The target was the hypervirulence associated TUDOR domain-containing protein from bacteria, or possibly one domain of it: MRKGTQVSWKYGTGTATGKIEETHKESVTRKLQGAEITRNGTPDNPAFLIVQENGDRVLKLQSEVKAAVPKAKK

The starting design was an 87-residue minibinder: GKSPKQELIEIGQEIYKELGQPSSLEEFKEVVLSMPKAAAEKELAILKNPKFRRLMKRFLKRNPELRKKGISPQMFFRISKEVAKEL

A model of the two together, with the target as the first chain:
């Protein structure tokens, strides 16, 4: 998955989406939304820094996301 | 002032402690921060309802296998949605 790819992930019973902004094939730590978040990326399971529509960023491993087809927002 | 997600993290940890359930602050934070803001606001309102903790304790009594395993943060929010039907 490349920068700009739309991805989705589950949170409890809901699904969130965002676009990949960065790819890290190593351990990465970022301060996101006021908290330090770490993901241990590897070449086979990289960590993505993902930006949501409202500008909030999350870190997810490739194994934690799916490629998403952009939905009409109406 | 605290954001809705920061508040949700704090109250969620308090509820885990009251339920006698093991919790991972890091995992709980990660689930909360992965939510859309509107979803976090909705969950915060549910968890702030004074009946929530009583209803959650009752749910765990009715589901002893789940109580034994421990509740993951993702499962916690699934259960909270079920419990919220009774609020």
């Amino acid at each position: 998955m490349r920068k700009g790819t739309q991805v989705s992930w589950k949170y409890g019973t809901g699904t969130a989406t965002g676009k990949i902004e960065e790819t890290h094939k190593e351990s990465v730590t970022r301060k996101l939304q006021g908290a330090e978040i770490t993901r241990n990326g590897t070449p086979d399971n990289p960590a993505f820094l993902i930006v949501q529509e409202n500008g909030d960023r999350v870190l997810k491993l490739q194994s934690e996301v799916k490629a998403a087809v952009p939905k009409a927002k109406k | 002032g605290k954001s809705p997600k920061q508040e949700l993290i704090e109250i969620g940890q308090e509820i885990y402690k009251e339920l006698g359930q093991p919790s991972s602050l890091e995992e709980f934070k990660e689930v909360v921060l992965s939510m859309p803001k509107a979803a976090a606001e909705k969950e915060l309102a549910i968890l702030k309802n004074p009946k929530f903790r009583r209803l959650m304790k009752r749910f765990l009594k009715r589901n002893p296998e789940l109580r034994k395993k421990g509740i993951s943060p993702q499962m916690f929010f699934r259960i909270s949605k079920e419990v919220a039907k009774e609020l």

The site lay mostly on the target's strands, taking in the stretch from W9 to A16 with its G12–T13 turn, the stretch from L32 to R39, and residues from Q52 to K60. All structures and binding effects described here were computed, and none was measured.

The starting binder met this surface with E30, L33 and S34 of helix 2, while its M35, P36 and A39 gathered around target Y11. On the flanks, helix 1 reached target Q33 and helix 6 reached the turn. Each round made one substitution in the baseline, the best design up to that point.

Round 1 made E30Q in helix 2, where the glutamate lay against target I37 and formed a salt bridge with target R39. Upon this substitution, the complex was predicted to form about as readily, and the baseline stood. The variant could not be placed reliably on the target, so the result said little about whether the charge was dispensable.

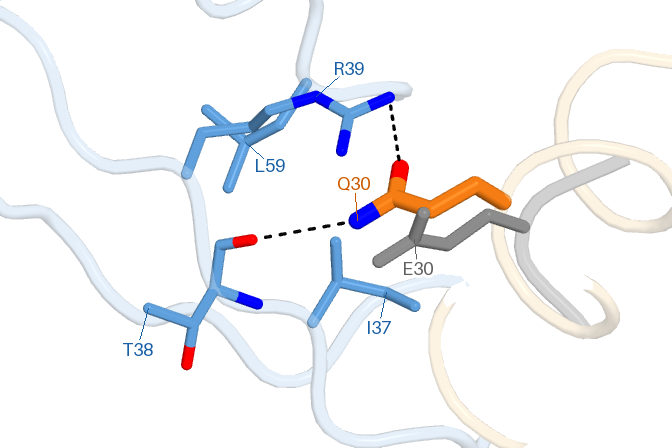
E30Q near target I37, R39 and L59, with the old side chain gray, the new one orange and target residues blue. These views use one predicted model apiece and draw its polar contacts as dashes; the description keeps to bonds found in a majority of the models.

Round 2 tried L33Y. The leucine rested on target Q33, A35 and I37, with a backbone hydrogen bond to that Q33. For L33Y, predicted binding was lower, and leucine stayed. No dependable arrangement of the complex emerged, but a long ring with a polar tip may have fitted poorly where a compact aliphatic group had sat.

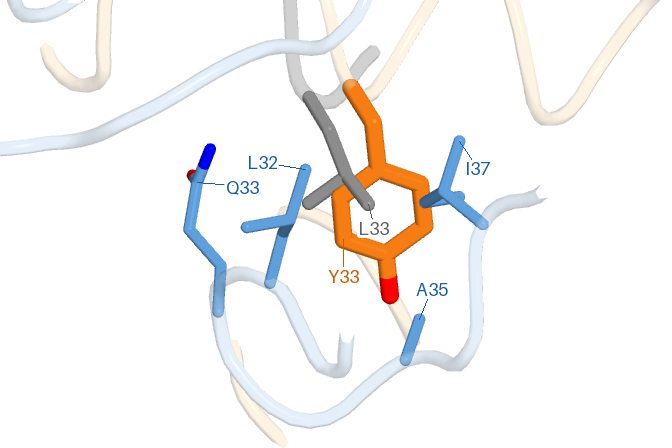
L33Y among target L32, Q33, A35 and I37.

Round 3 made S34Y at the end of helix 2. The serine touched target W9, made a backbone hydrogen bond to it, and also hydrogen-bonded to target K60. This variant was expected to bind the target worse and was dropped. Its placement was uncertain, though a tyrosine plausibly needed more room than such a close backbone approach allowed.

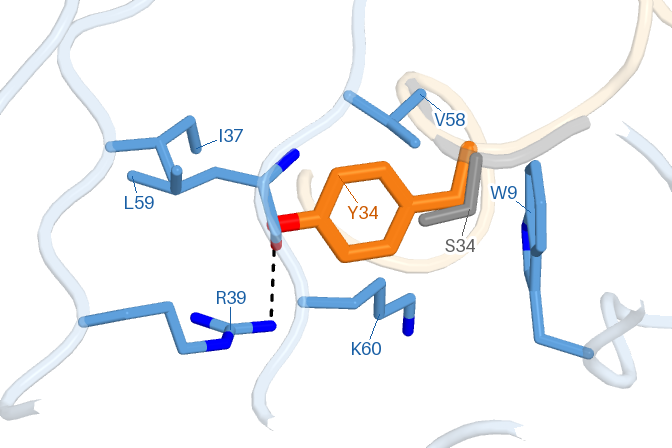
S34Y with target W9, I37, V58 and K60.

Round 4 introduced V31D in helix 2, replacing a valine that only grazed target Y11. The computed verdict was beneficial, and V31D entered the baseline. The aspartate lay against Y11 and hydrogen-bonded to the backbone of target G12. Binder F77 also gained contact with G12, while binder K81 stopped packing against target T13. The gain probably came from turning a marginal contact into fuller engagement with the turn, where a carboxylate could accept a hydrogen bond from a backbone amide.

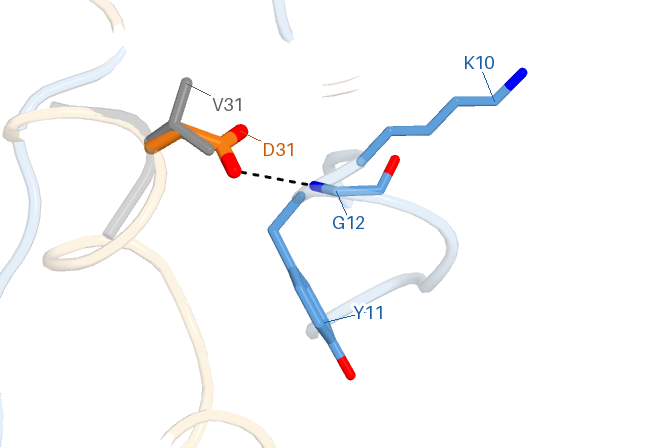
V31D beside target K10, Y11 and G12.

Round 5 made F77Q in helix 6, where the phenylalanine now sat against target G12. I judged it a predicted winner for binding, and it was carried forward with V31D. The glutamine kept the G12 contact and hydrogen-bonded to both the backbone and the side chain of target T13. An amide, able to donate and accept, likely suited this small polar turn better than a phenyl ring.

The other flank shifted too, so the gain may not have been wholly local. Binder S3 gained a hydrogen bond to target Q33 as binder K5 and L33 lost theirs, and K5 instead bonded to target Q52 and lay against target D56.

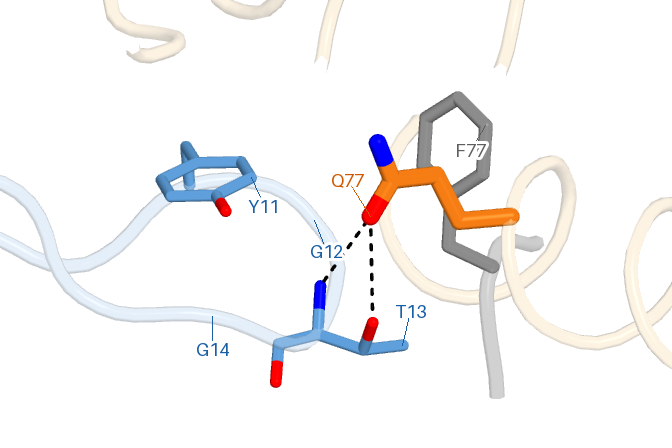
F77Q at target Y11, G12, T13 and G14.

Round 6 tested S3P in the binder's N-terminal loop, at the serine that hydrogen-bonded to target Q33. Upon S3P, the modelled complex formed less readily, and serine was retained. The proline hardly reached Q33, binder K5 lost target Q52 and D56, and binder L33 traded target L32 for A35. Proline has neither a hydroxyl nor a backbone NH, which may have loosened this flank. New contacts elsewhere, including a hydrogen bond from binder K29 to the backbone of target E36, apparently did not compensate.

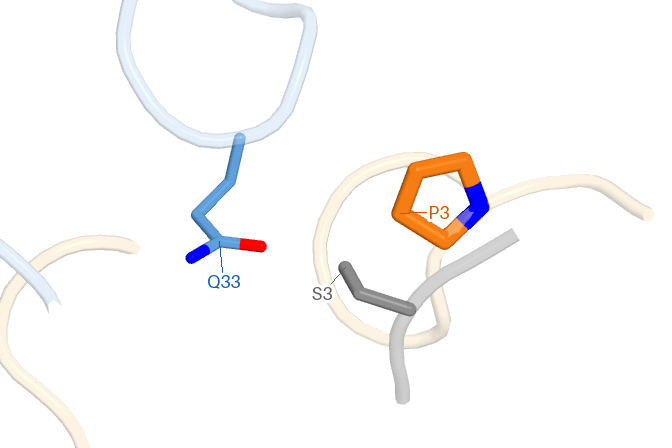
S3P next to target Q33.

Round 7 made P36Y in the loop after helix 2, where the proline nestled against target Y11 and A16. Predicted binding for this variant was far lower, and it was set aside. With no trustworthy model of the complex, I could only infer that tyrosine lacked the compact shape or the backbone restraint that proline supplied.

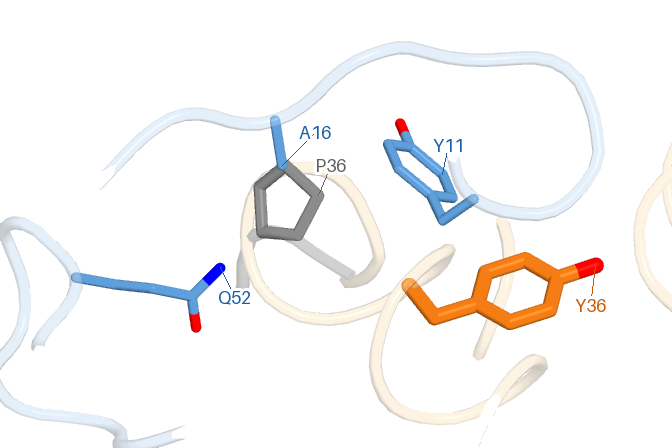
P36Y laid onto the baseline's pose, with target Y11, A16 and Q52.

Round 8 made Q74A in helix 6, shortening a side chain that touched target G12. The variant was expected to bind about the same, so the baseline kept glutamine. Alanine still reached G12, suggesting that this contact did not need the amide.

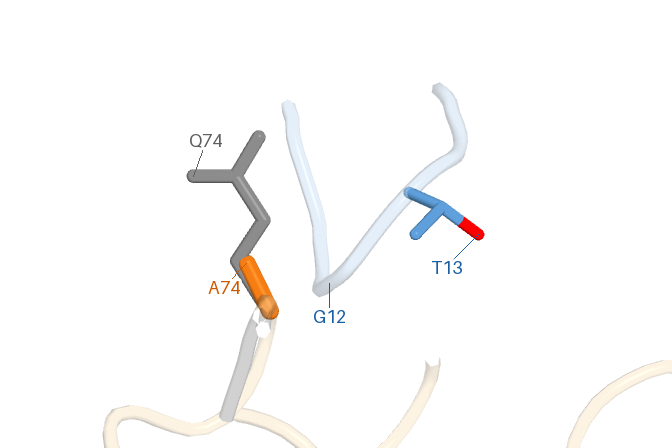
Q74A near target G12 and T13.

Round 9 tried S34M, at the serine that still held a backbone hydrogen bond to target W9 and a hydrogen bond to target K60. The computed verdict was strongly detrimental, and the substitution was discarded. As with tyrosine, no reliable bound structure resulted. That a flexible chain and a ring both fared poorly pointed to a shortage of space.

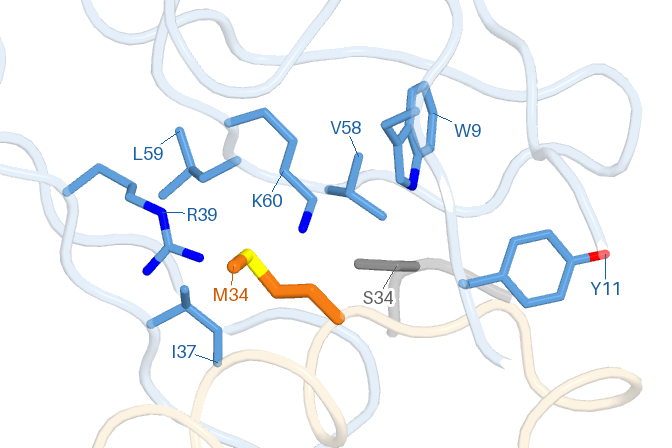
S34M with target W9, Y11, V58 and K60.

Round 10 made D31E, lengthening the aspartate that contacted target Y11 and bonded to the backbone of target G12. I counted it neutral for predicted binding, and aspartate stayed. Glutamate preserved both interactions, but binder E30 lost its salt bridge to target R39, and binder Q74 and Q77 came away from G12. The contacts did not explain why those losses cost so little.

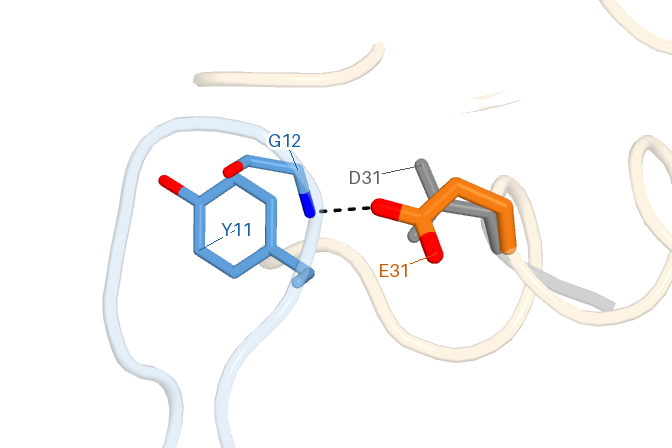
D31E beside target Y11 and G12.

Round 11 put K29L into helix 2, where the lysine only brushed target A35. Upon K29L, the complex was predicted to form about as readily, leaving the baseline unchanged. Leucine made equally slight contact, although binder I9 now reached A35. Position 29 seemed too peripheral for added hydrophobicity to matter.

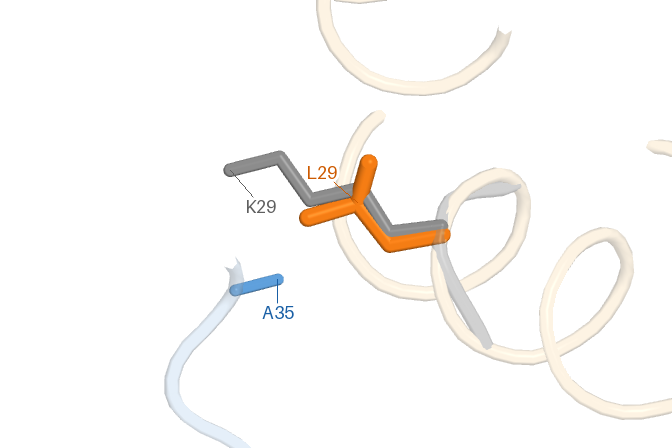
K29L near target A35.

Round 12 made P73T in helix 6, at a proline in marginal contact with target G12. For P73T, computed binding was lower, and proline was kept. The threonine had no consistent contact with the target, binder Q74 lost G12, and binder Q77 lost both hydrogen bonds to target T13. The proline probably contributed indirectly, by positioning helix 6 so that its neighbours met the turn.

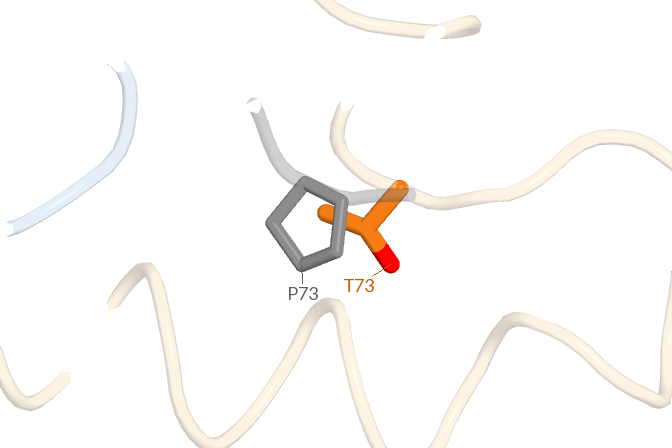
P73T, with no target residue close enough to be drawn.

Round 13 tried E30W, replacing the glutamate that touched target I37 and paired with target R39. This variant was modelled to bind worse and was not adopted. Tryptophan lay on target I37 and V58 but could not form the salt bridge. Binder K5 and L33 regained their hydrogen bonds to target Q33, while binder S3 lost its own and K5 left target Q52 and D56. Since removing the charge with glutamine had changed little, the bulk and the accompanying rearrangement were likely part of the cost.

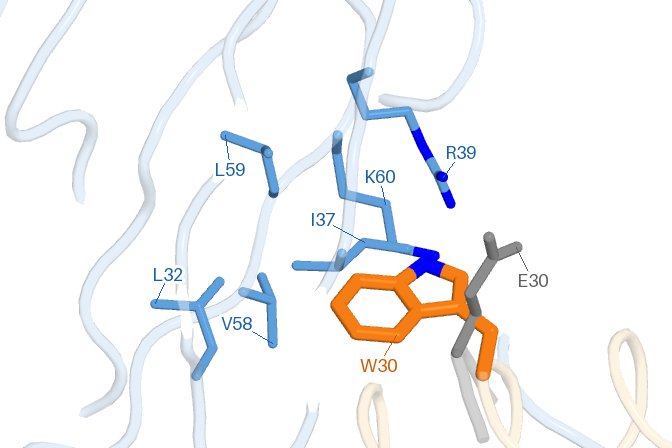
E30W among target I37, R39, V58 and K60.

Round 14 made K37P at the start of helix 3, where the lysine leaned on target N54. The predicted effect was inconsequential, and lysine remained. Proline touched both target Q52 and N54, and binder Q77 gained contact with target Y11. The first turn of a helix often accommodates proline, which may explain the tolerance, but the extra contacts brought no clear benefit.

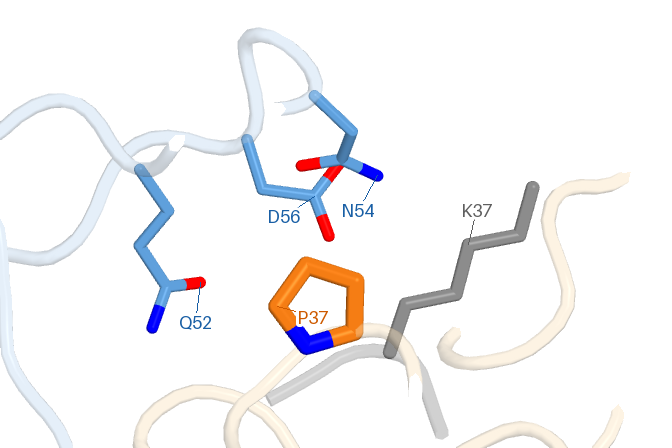
K37P near target Q52, N54 and D56.

Round 15 tested D31F, removing the carboxylate that bonded to the backbone of target G12 beside target Y11. I rated it neutral for predicted binding, and the baseline stood. Phenylalanine covered both Y11 and G12, while binder Q77 lost its G12 contact and its hydrogen bonds to target T13. Binder Q6 gained packing against target G34, as did binder E30 against target R39. Added packing may have offset the lost polar bonds, implying more than one way to engage the turn from position 31.

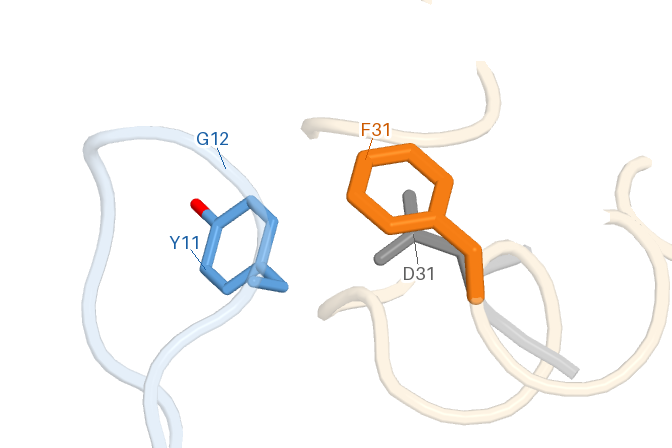
D31F beside target Y11 and G12.

Round 16 made P36G, taking away the ring that sat against target Y11 and A16. Upon P36G, the complex was predicted to form far less readily, and proline stayed. The variant had no convincing placement on the target. With both a larger and a smaller residue faring so badly, proline's particular fit and its stiffening of the loop seemed the likeliest requirements.

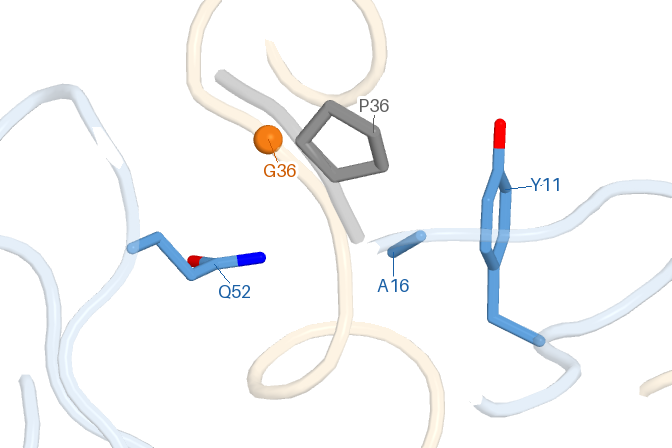
P36G laid onto the baseline's pose, with target Y11, A16 and Q52.

Round 17 made E30D, shortening the acid that lay against target I37 and paired with target R39. For E30D, predicted binding was higher, and it joined V31D and F77Q in the baseline. The aspartate gave up the I37 contact and formed salt bridges with both target R39 and K60. The shorter chain probably placed its charge better at this basic patch, with less flexibility to lose on binding.

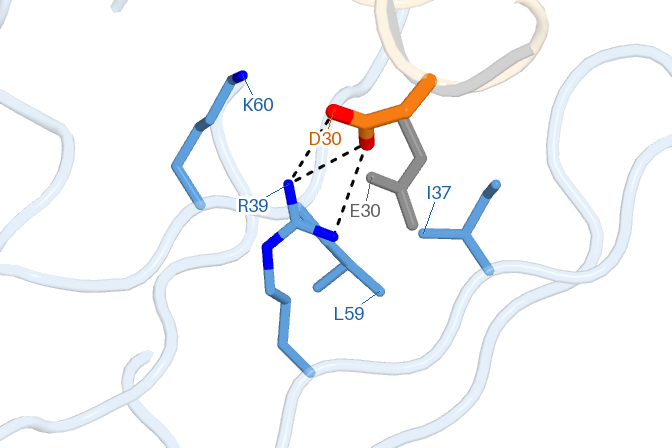
E30D with target I37, R39, L59 and K60.

Round 18 tried S34G, at the serine with a backbone hydrogen bond to target W9 and a hydrogen bond to target K60. This variant was expected to bind the target better and became the baseline. Glycine kept the backbone bond to W9 and added one to target Q52. Binder I9, K29 and D30 gained packing against target A35, I37 and R39, respectively.

Against that, the serine's bond and the binder D30 salt bridge to target K60 both disappeared, and binder K37 left target N54. Removing the side chain likely let helix 2 settle closer to the strands, a reading consistent with the tyrosine and methionine results.

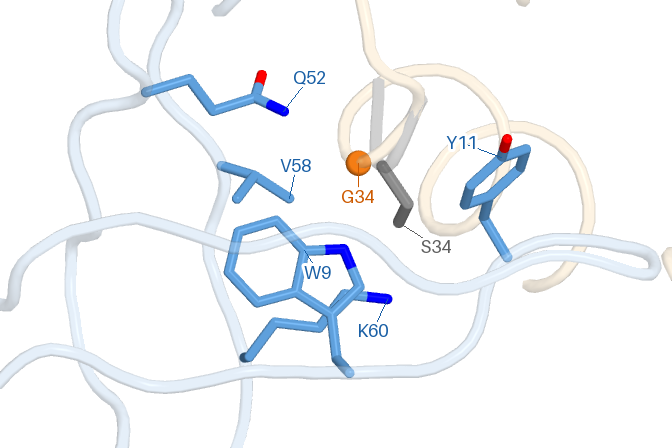
S34G with target W9, Y11, Q52, V58 and K60.

Round 19 made D31E again, now in the baseline carrying E30D and S34G. The aspartate still touched target Y11 and bonded to the backbone of target G12. This time I judged it a predicted loser, and aspartate was kept. Glutamate held both local interactions, but binder Q74 lost G12 and binder Q77 lost its hydrogen bonds to target T13, which had survived in round 10. The longer chain may have displaced helix 6 in this setting, without the compensating packing seen with phenylalanine.

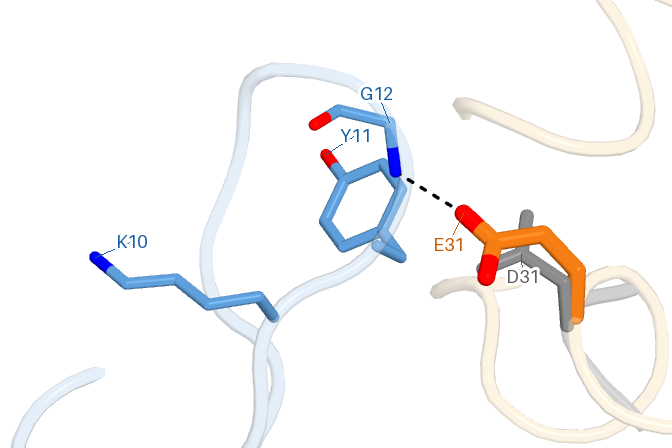
D31E beside target K10, Y11 and G12.

The best design overall came from round 18 and carried E30D, V31D, S34G and F77Q. It was predicted to bind far better than the starting design, and its interface was modelled with confidence.

Its sequence was: GKSPKQELIEIGQEIYKELGQPSSLEEFKDDVLGMPKAAAEKELAILKNPKFRRLMKRFLKRNPELRKKGISPQMFQRISKEVAKEL

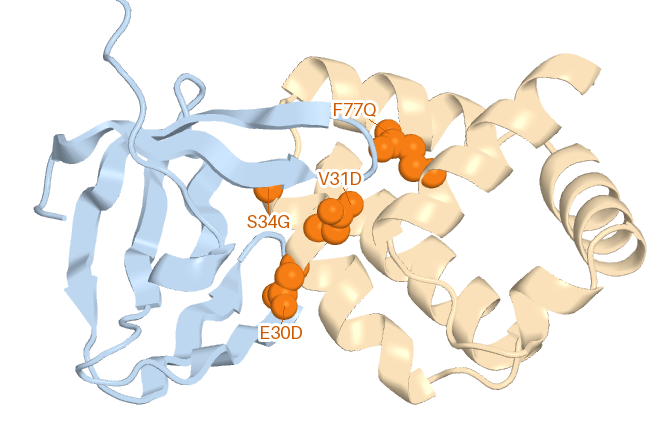
The whole final complex, with the target pale blue, the binder pale orange and the side chains that differ from the start as orange spheres.

Taken together, the predictions favored a binder that brought the end of helix 2 and the following loop close to the target. Binder position 34 did best as glycine, with backbone hydrogen bonds to target W9 and Q52. Binder P36 against target Y11 and A16 tolerated neither replacement, and leucine at binder position 33 suited the hydrophobic patch of target L32, I37 and V58. Binder M35 and A39 also lay against Y11, but were never varied.

Around that centre, the predictions favored polar side chains of suitable reach: aspartate at binder position 30 for target R39, aspartate at 31 for target Y11 and the G12 backbone, and glutamine at 77 for target T13. Binder P73 appeared to support the helix 6 contacts, while binder S3 and K5 held the other flank at target Q33, Q52 and D56. Binder positions 29, 37 and 74 each accepted the one alternative tried. The changes to avoid, as modelled, were added bulk at binder positions 30, 33 and 34, loss of proline at 36 or 73, proline at 3, and the longer acid at 31 once binder D30 and G34 were in place.